Engineer: The target is a YCII-related domain-containing protein: MYLVVGEQQMPAGTPEARRAQYAHMAEVVRQSPGFVRGWWGSDEADQEIGHALVVLDSREHALEFAATVARYVPDLRLRVVAVDVTASAP

The starting minibinder is: DPEVDRVIRQMREAAEAGDEEELFFLGFPGSYIVGRAPDPEEARERVTPVFLPLLREVRERKAAQ

Modelled complex:
Amino acid sequence: MYLVVGEQQMPAGTPEARRAQYAHMAEVVRQSPGFVRGWWGSDEADQEIGHALVVLDSREHALEFAATVARYVPDLRLRVVAVDVTASAP
Amino acid sequence: DPEVDRVIRQMREAAEAGDEEELFFLGFPGSYIVGRAPDPEEARERVTPVFLPLLREVRERKAAQ
């Protein structure tokens, strides 16, 4: 599995505006080949910074997703992470 | 909201043209337009149900080719 991590300057808004924006973005991103799971939220210290974490099922899908996002959202800082270990609560 | 009206029109036009790349791209500016709308939840409820079926339809049409 691969993790794509994004960080972007975004207008601070109400919690309702952030939820609506992120909900639509999540529906868009869910359409990417190999999508597994994602999180969209705001930095605790600065709500004008948006964070996205997206898990994809393969390197190829993660690199393709990252390339697509970088082309269409140029202000987004992206990192692609090969996931070596996962853990979850019992 | 005229921005929501515009992005929905653009999504429909991209879908009519069979332009999957343009349609998928519109999802990103669409999310910002939703967040900036006077009633963001209403905007999301208008934009998302347009976007998803159009993208699915374009992809199905291309897969049949």
């Amino acid at each position: 599995m691969y993790l794509v991590v994004g960080e972007q300057q975004m207008p601070a808004g109400t919690p309702e505006a952030r939820r609506a924006q992120y909900a639509h973005m999540a529906e868009v991103v869910r359409q990417s080949p190999g999508f597994v799971r994602g999180w969209w939220g705001s930095d605790e210290a600065d709500q004008e910074i948006g964070h996205a974490l997206v898990v994809l099922d393969s390197r190829e899908h993660a690199l393709e997703f990252a390339a697509t996002v970088a082309r269409y959202v140029p202000d987004l800082r992206l990192r692609v992470v090969a996931v070596d270990v996962t853990a979850s609560a019992p | 909201d005229p921005e929501v009206d515009r992005v929905i029109r653009q999504m429909r036009e991209a879908a009519e043209a069979g332009d999957e790349e343009e349609l998928f791209f519109l999802g990103f500016p669409g999310s910002y337009i939703v967040g900036r709308a006077p009633d963001p939840e209403e905007a999301r409820e208008r934009v998302t149900p347009v976007f998803l079926p159009l993208l699915r339809e374009v992809r199905e049409r291309k897969a049949a080719q």

Analyst: All structures and effects here are computed predictions, not measurements.

Engineer: What does the binder swap Phe51Leu do?

Analyst: Phe51, in the binder's third helix, rests against target His24 and Val28. The predicted effect is strongly negative, and the mutant has no reliable placement. Leucine probably covers this patch less well than the ring.

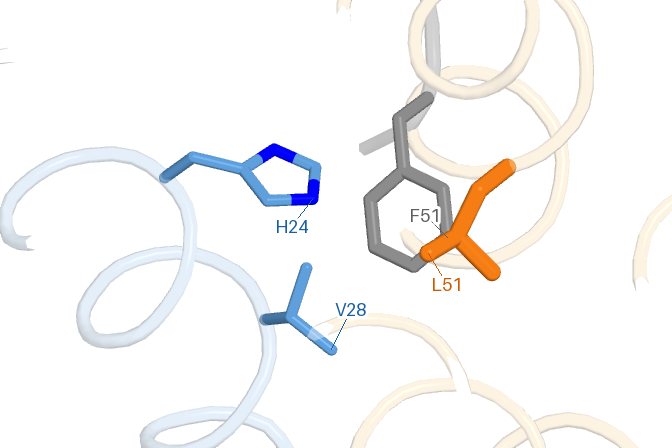
Phe51Leu beside target His24 and Val28, with the old side chain gray, the new one orange and target residues blue. Each close-up shows one of several predicted models, with close polar atoms joined by dashes; the text counts only contacts that most of the models share.

Engineer: And Ser31Asn, in the binder's second helix?

Analyst: Ser31 lies against target His24 and Met25. The swap is computed to be very unfavorable, leaving the binding mode uncertain. The larger amide may not fit there.

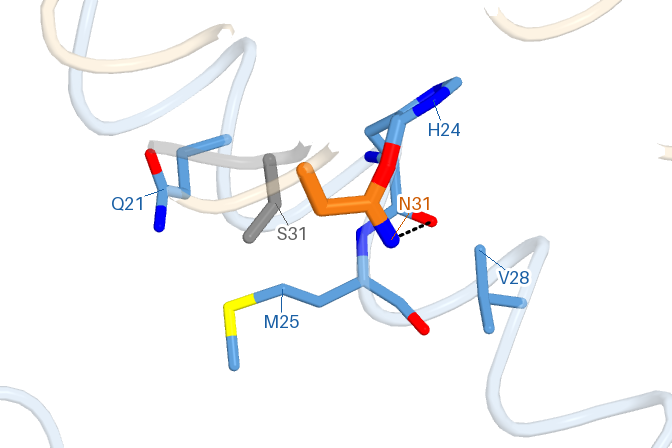
Ser31Asn with target Gln21, His24, Met25 and Val28.

Engineer: What about its neighbor, with Tyr32Val?

Analyst: Binder Tyr32 hydrogen-bonds to target Gln8 and also touches Gln21. The predicted effect is large and negative. No dependable complex emerges, plausibly because valine lacks both the reach and the hydroxyl.

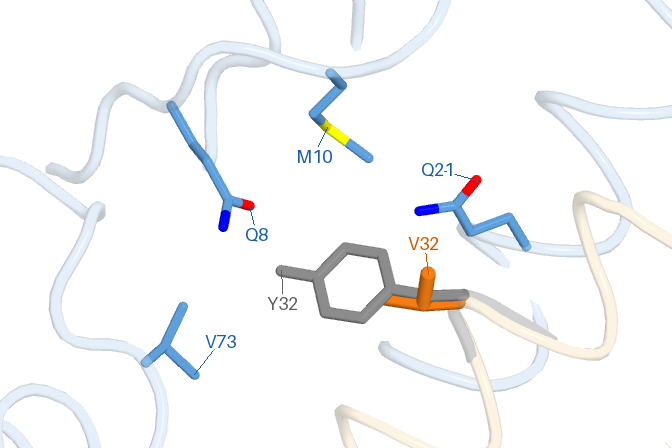
Tyr32Val laid onto the earlier pose, with target Gln8, Met10, Gln21 and Val73.

Engineer: How does Arg44His fare?

Analyst: Arg44 extends from the binder's third helix to target Ala20. Histidine is computed to be highly unfavorable, and the binder cannot be placed with confidence. A short ring may fail to span the gap.

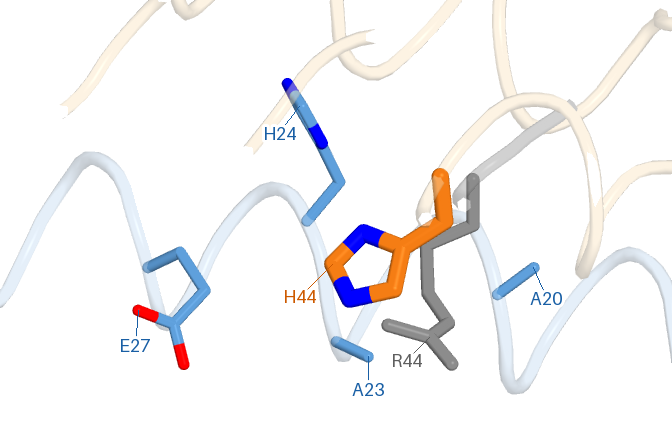
Arg44His with target Ala20, Ala23, His24 and Glu27.

Engineer: What happens with Ser31Ala?

Analyst: Replacing the serine beside target His24 and Met25 this way is predicted to be neutral, so the start remains the baseline. Alanine keeps the Met25 contact, and binder Arg36 now meets target Pro11. Small size seems to matter more than the hydroxyl.

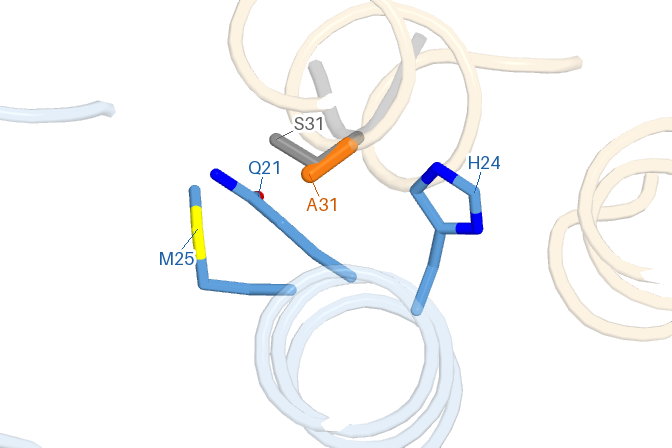
Ser31Ala with target Gln21, His24 and Met25.

Engineer: And Phe25Lys?

Analyst: Phe25, in the binder's second helix, leans on target Tyr72. The predicted effect is positive, making this mutant the baseline. Lysine still touches Tyr72, while binder Val47 reaches target His24 and binder Asp39 nears the like-charged target Glu16. Perhaps lysine's chain suits the ring while its charged tip suits the surrounding water.

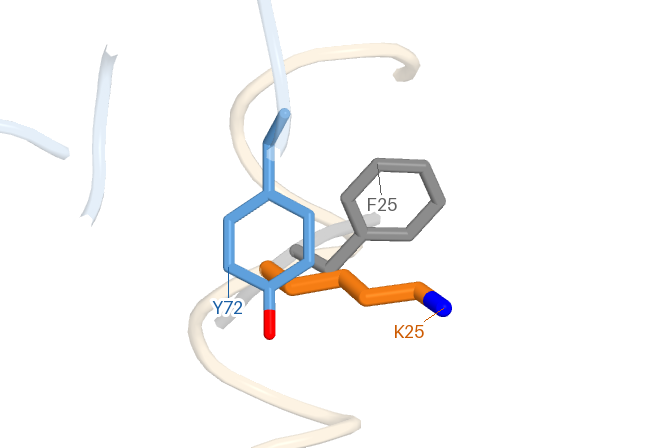
Phe25Lys with target Tyr72.

Engineer: What does Ser31Ala+Thr48Leu do on that baseline?

Analyst: Binder Ser31 touches target His24 and Met25, while Thr48, in the third helix, hydrogen-bonds to target His24 and contacts Glu27. The pair is computed to be favorable, and both swaps carry forward. Both new side chains lie against His24, and the Ala31 backbone hydrogen-bonds to target Gln21. Binder Phe24 trades target Val28 for Pro33, binder Phe28 trades target Met25 for Phe65, and binder Tyr32 loses its bond to target Gln8. Alanine alone is neutral on the starting design, so leucine's nonpolar packing is the likelier cause.

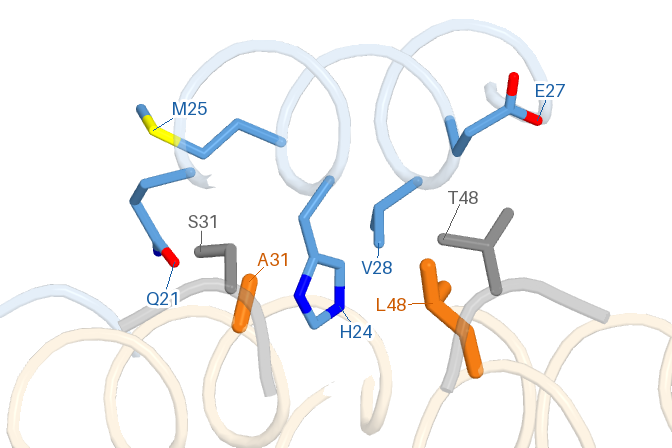
Ser31Ala+Thr48Leu with target Gln21, His24, Met25, Glu27 and Val28.

Engineer: How about Val34Ile?

Analyst: Val34, on the binder's second helix, also touches target His24. Here the predicted effect is strongly negative, with no trustworthy pose. Even one extra carbon may crowd the packing around that histidine.

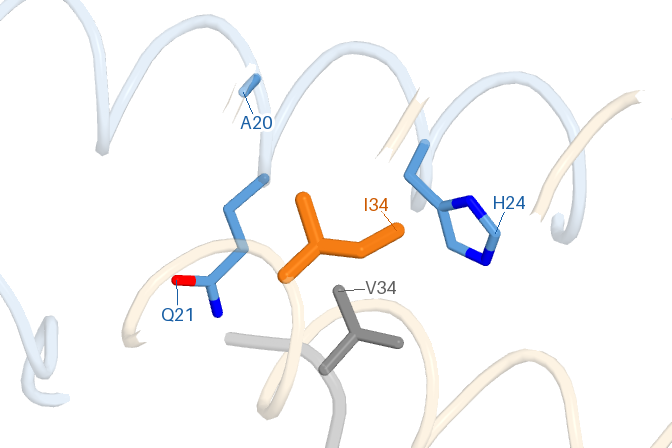
Val34Ile with target Ala20, Gln21 and His24.

Engineer: And Gly35Ser, one position along?

Analyst: Binder Gly35 only grazes target Pro11 and Gln21. The prediction is essentially unchanged, so glycine stays. Serine settles against Gln21 and binder Arg44 gains a hydrogen bond to target His24, suggesting there is room but little to gain.

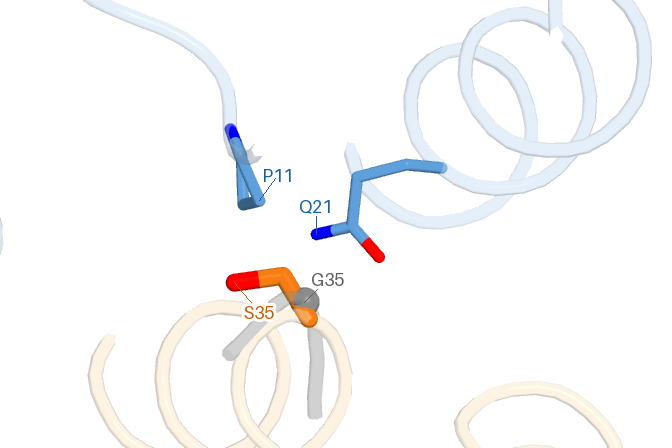
Gly35Ser with target Pro11 and Gln21.

Engineer: What comes of Pro53Arg?

Analyst: Pro53 sits in the binder's third helix without a lasting target contact. The swap is computed to be favorable and joins the baseline. Arginine has no lasting contact either, but binder Arg44 gains a hydrogen bond to target His24, binder Leu48 reaches target Glu27, and binder Leu52 leaves target Gln31. Proline disrupts helical hydrogen bonding, so removing it may improve the helix that presents these residues.

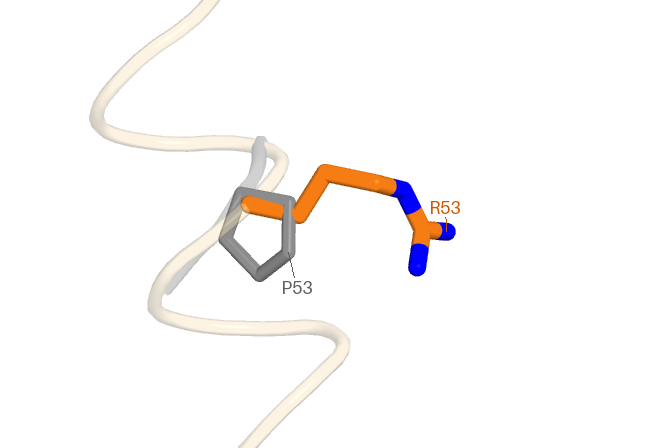
Pro53Arg, with no target residue close enough to draw.

Engineer: What about Leu48Thr?

Analyst: Binder Leu48 now lies across target His24 and Glu27. Going back to threonine has a negative predicted effect, so leucine stays. The hydrogen bond to His24 returns, but binder Phe24 and Lys25 lose target Pro33 and Thr68, respectively. This isolates position 48, where nonpolar packing appears to be worth more than that bond.

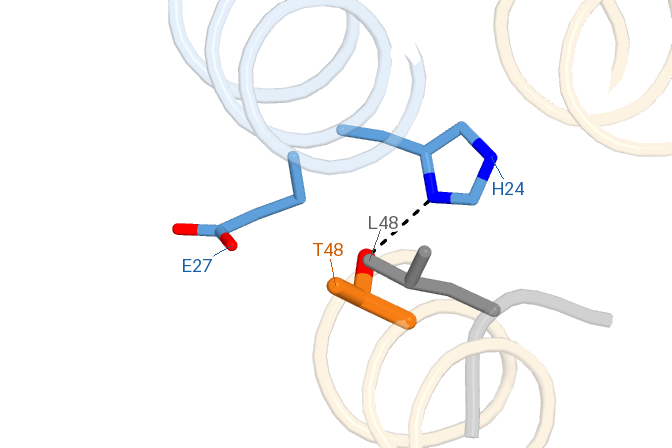
Leu48Thr with target His24 and Glu27.

Engineer: And Phe24Met+Leu48Thr?

Analyst: Phe24, in the binder's second helix, covers target Gln31, Ser32 and Pro33, and binder Leu48 covers target His24 and Glu27. Together the swaps are computed to be unfavorable. Methionine keeps only Gln31, and threonine again bonds to His24. Leu48Thr is already unfavorable alone, so methionine's share is unclear.

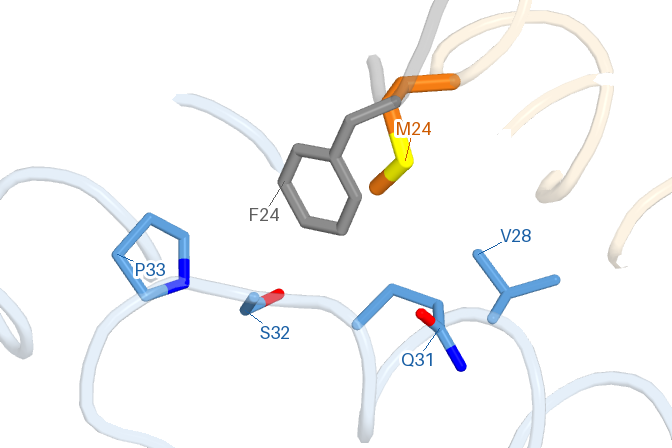
Phe24Met with target Val28, Gln31, Ser32 and Pro33.

Engineer: How does Ala31Glu compare?

Analyst: Binder Ala31 sits against target His24, its backbone bonded to target Gln21. A strongly negative effect is predicted. The binder shifts, and glutamate finds no stable partner. As with asparagine, the site probably cannot house a larger polar group.

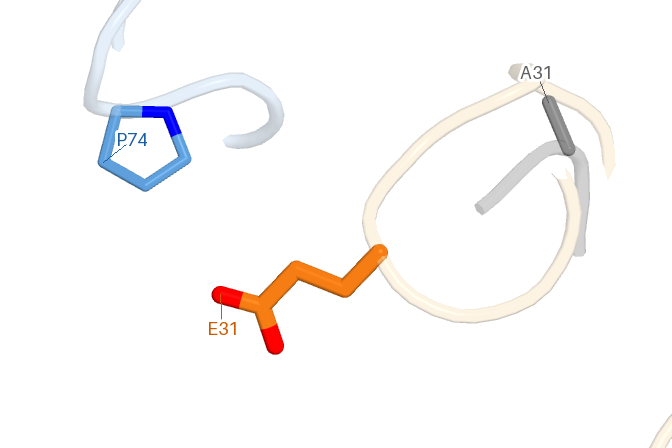
Ala31Glu with target Pro74, the old binder laid onto the new pose.

Engineer: What does Arg44Tyr do?

Analyst: In this baseline, binder Arg44 touches target Ala20 and His24 and hydrogen-bonds to Gln21 and His24. Tyrosine is computed to be very unfavorable, and no clear docking results. A rigid ring presumably cannot copy arginine's flexible reach and bonding.

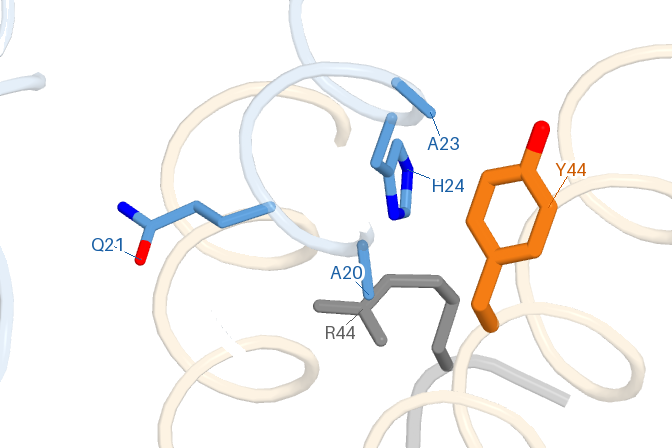
Arg44Tyr with target Ala20, Gln21, Ala23 and His24.

Engineer: And Phe51Met?

Analyst: Binder Phe51 now rests on target Val28. The predicted effect is neutral, and phenylalanine is retained. Methionine holds the same contact, perhaps because its flexible chain adapts better than branched leucine, though that comparison spans different baselines.

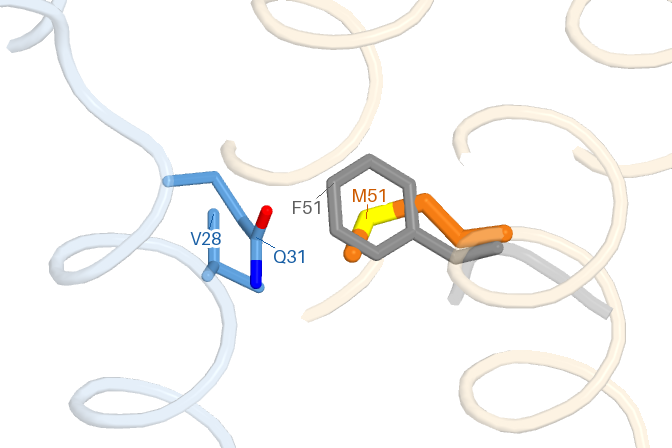
Phe51Met with target Val28 and Gln31.

Engineer: How about Arg44Thr+Phe51Met?

Analyst: Binder Arg44 engages target Ala20, Gln21 and His24, and binder Phe51 meets target Val28. This mutant is computed to be strongly unfavorable. Threonine still bonds to His24 but misses Ala20 and Gln21, while methionine keeps Val28. With Phe51Met neutral alone, losing arginine is the likely cause.

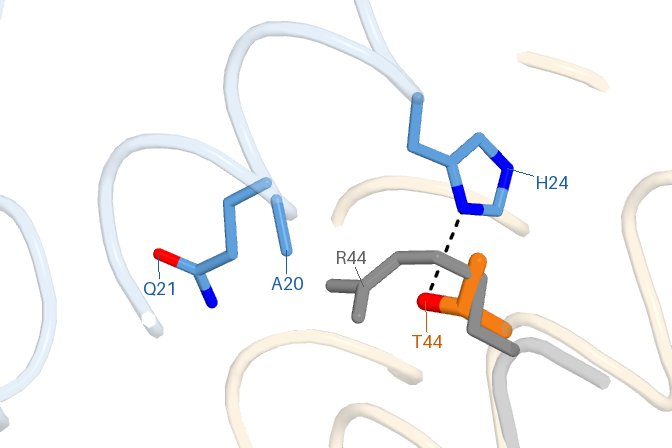
Arg44Thr with target Ala20, Gln21 and His24.

Engineer: And Phe24Met+Arg44Glu?

Analyst: Binder Phe24 spans target Gln31 to Pro33, and binder Arg44 reaches target Ala20, Gln21 and His24. The predicted effect is sharply negative. Methionine retains only Gln31, glutamate retains only His24, and binder Ala31 loses its backbone bond to target Gln21. The other position 44 mutants point toward the missing arginine, but these two swaps are not separated.

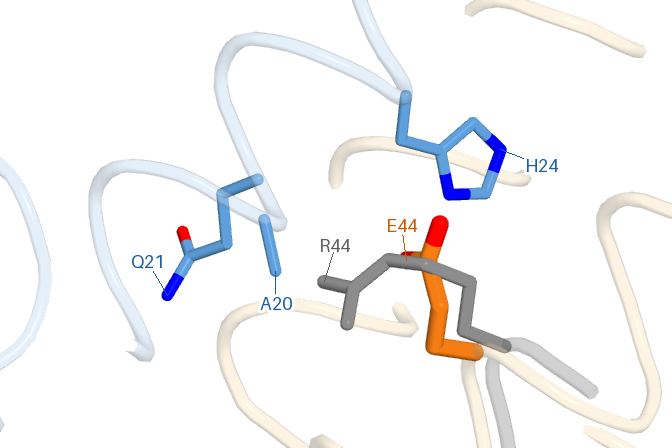
Arg44Glu with target Ala20, Gln21 and His24.

Engineer: Which design comes out best overall?

Analyst: The one carrying Phe25Lys+Ser31Ala+Thr48Leu+Pro53Arg, computed to be far more favorable than the start, with a confidently predicted interface: DPEVDRVIRQMREAAEAGDEEELFKLGFPGAYIVGRAPDPEEARERVLPVFLRLLREVRERKAAQ

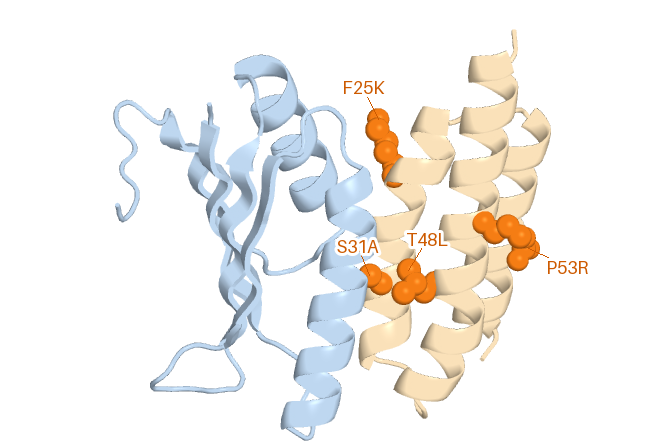
The final complex, with the target pale blue, the binder pale orange and side chains that differ from the start as orange spheres.

Engineer: What does this target want from a binder?

Analyst: The predictions favor close packing around target His24: a small residue at binder position 31, valine at 34, leucine at 48, and arginine at 44, which also bonds to target Gln21. Binder position 51 takes phenylalanine or methionine against target Val28. Lysine is preferred to phenylalanine at binder position 25, tyrosine to valine at 32, and arginine to proline at 53.

Binder Phe28 covers a largely hydrophobic target patch including Val28, Phe65, Val69 and Tyr72, while binder Phe24, Leu55 and Arg59 gather around target Gln31, though no mutant isolates their contributions. The predictions argue against larger polar residues at binder position 31, isoleucine at 34, leucine at 51, and histidine, tyrosine or probably threonine and glutamate at 44.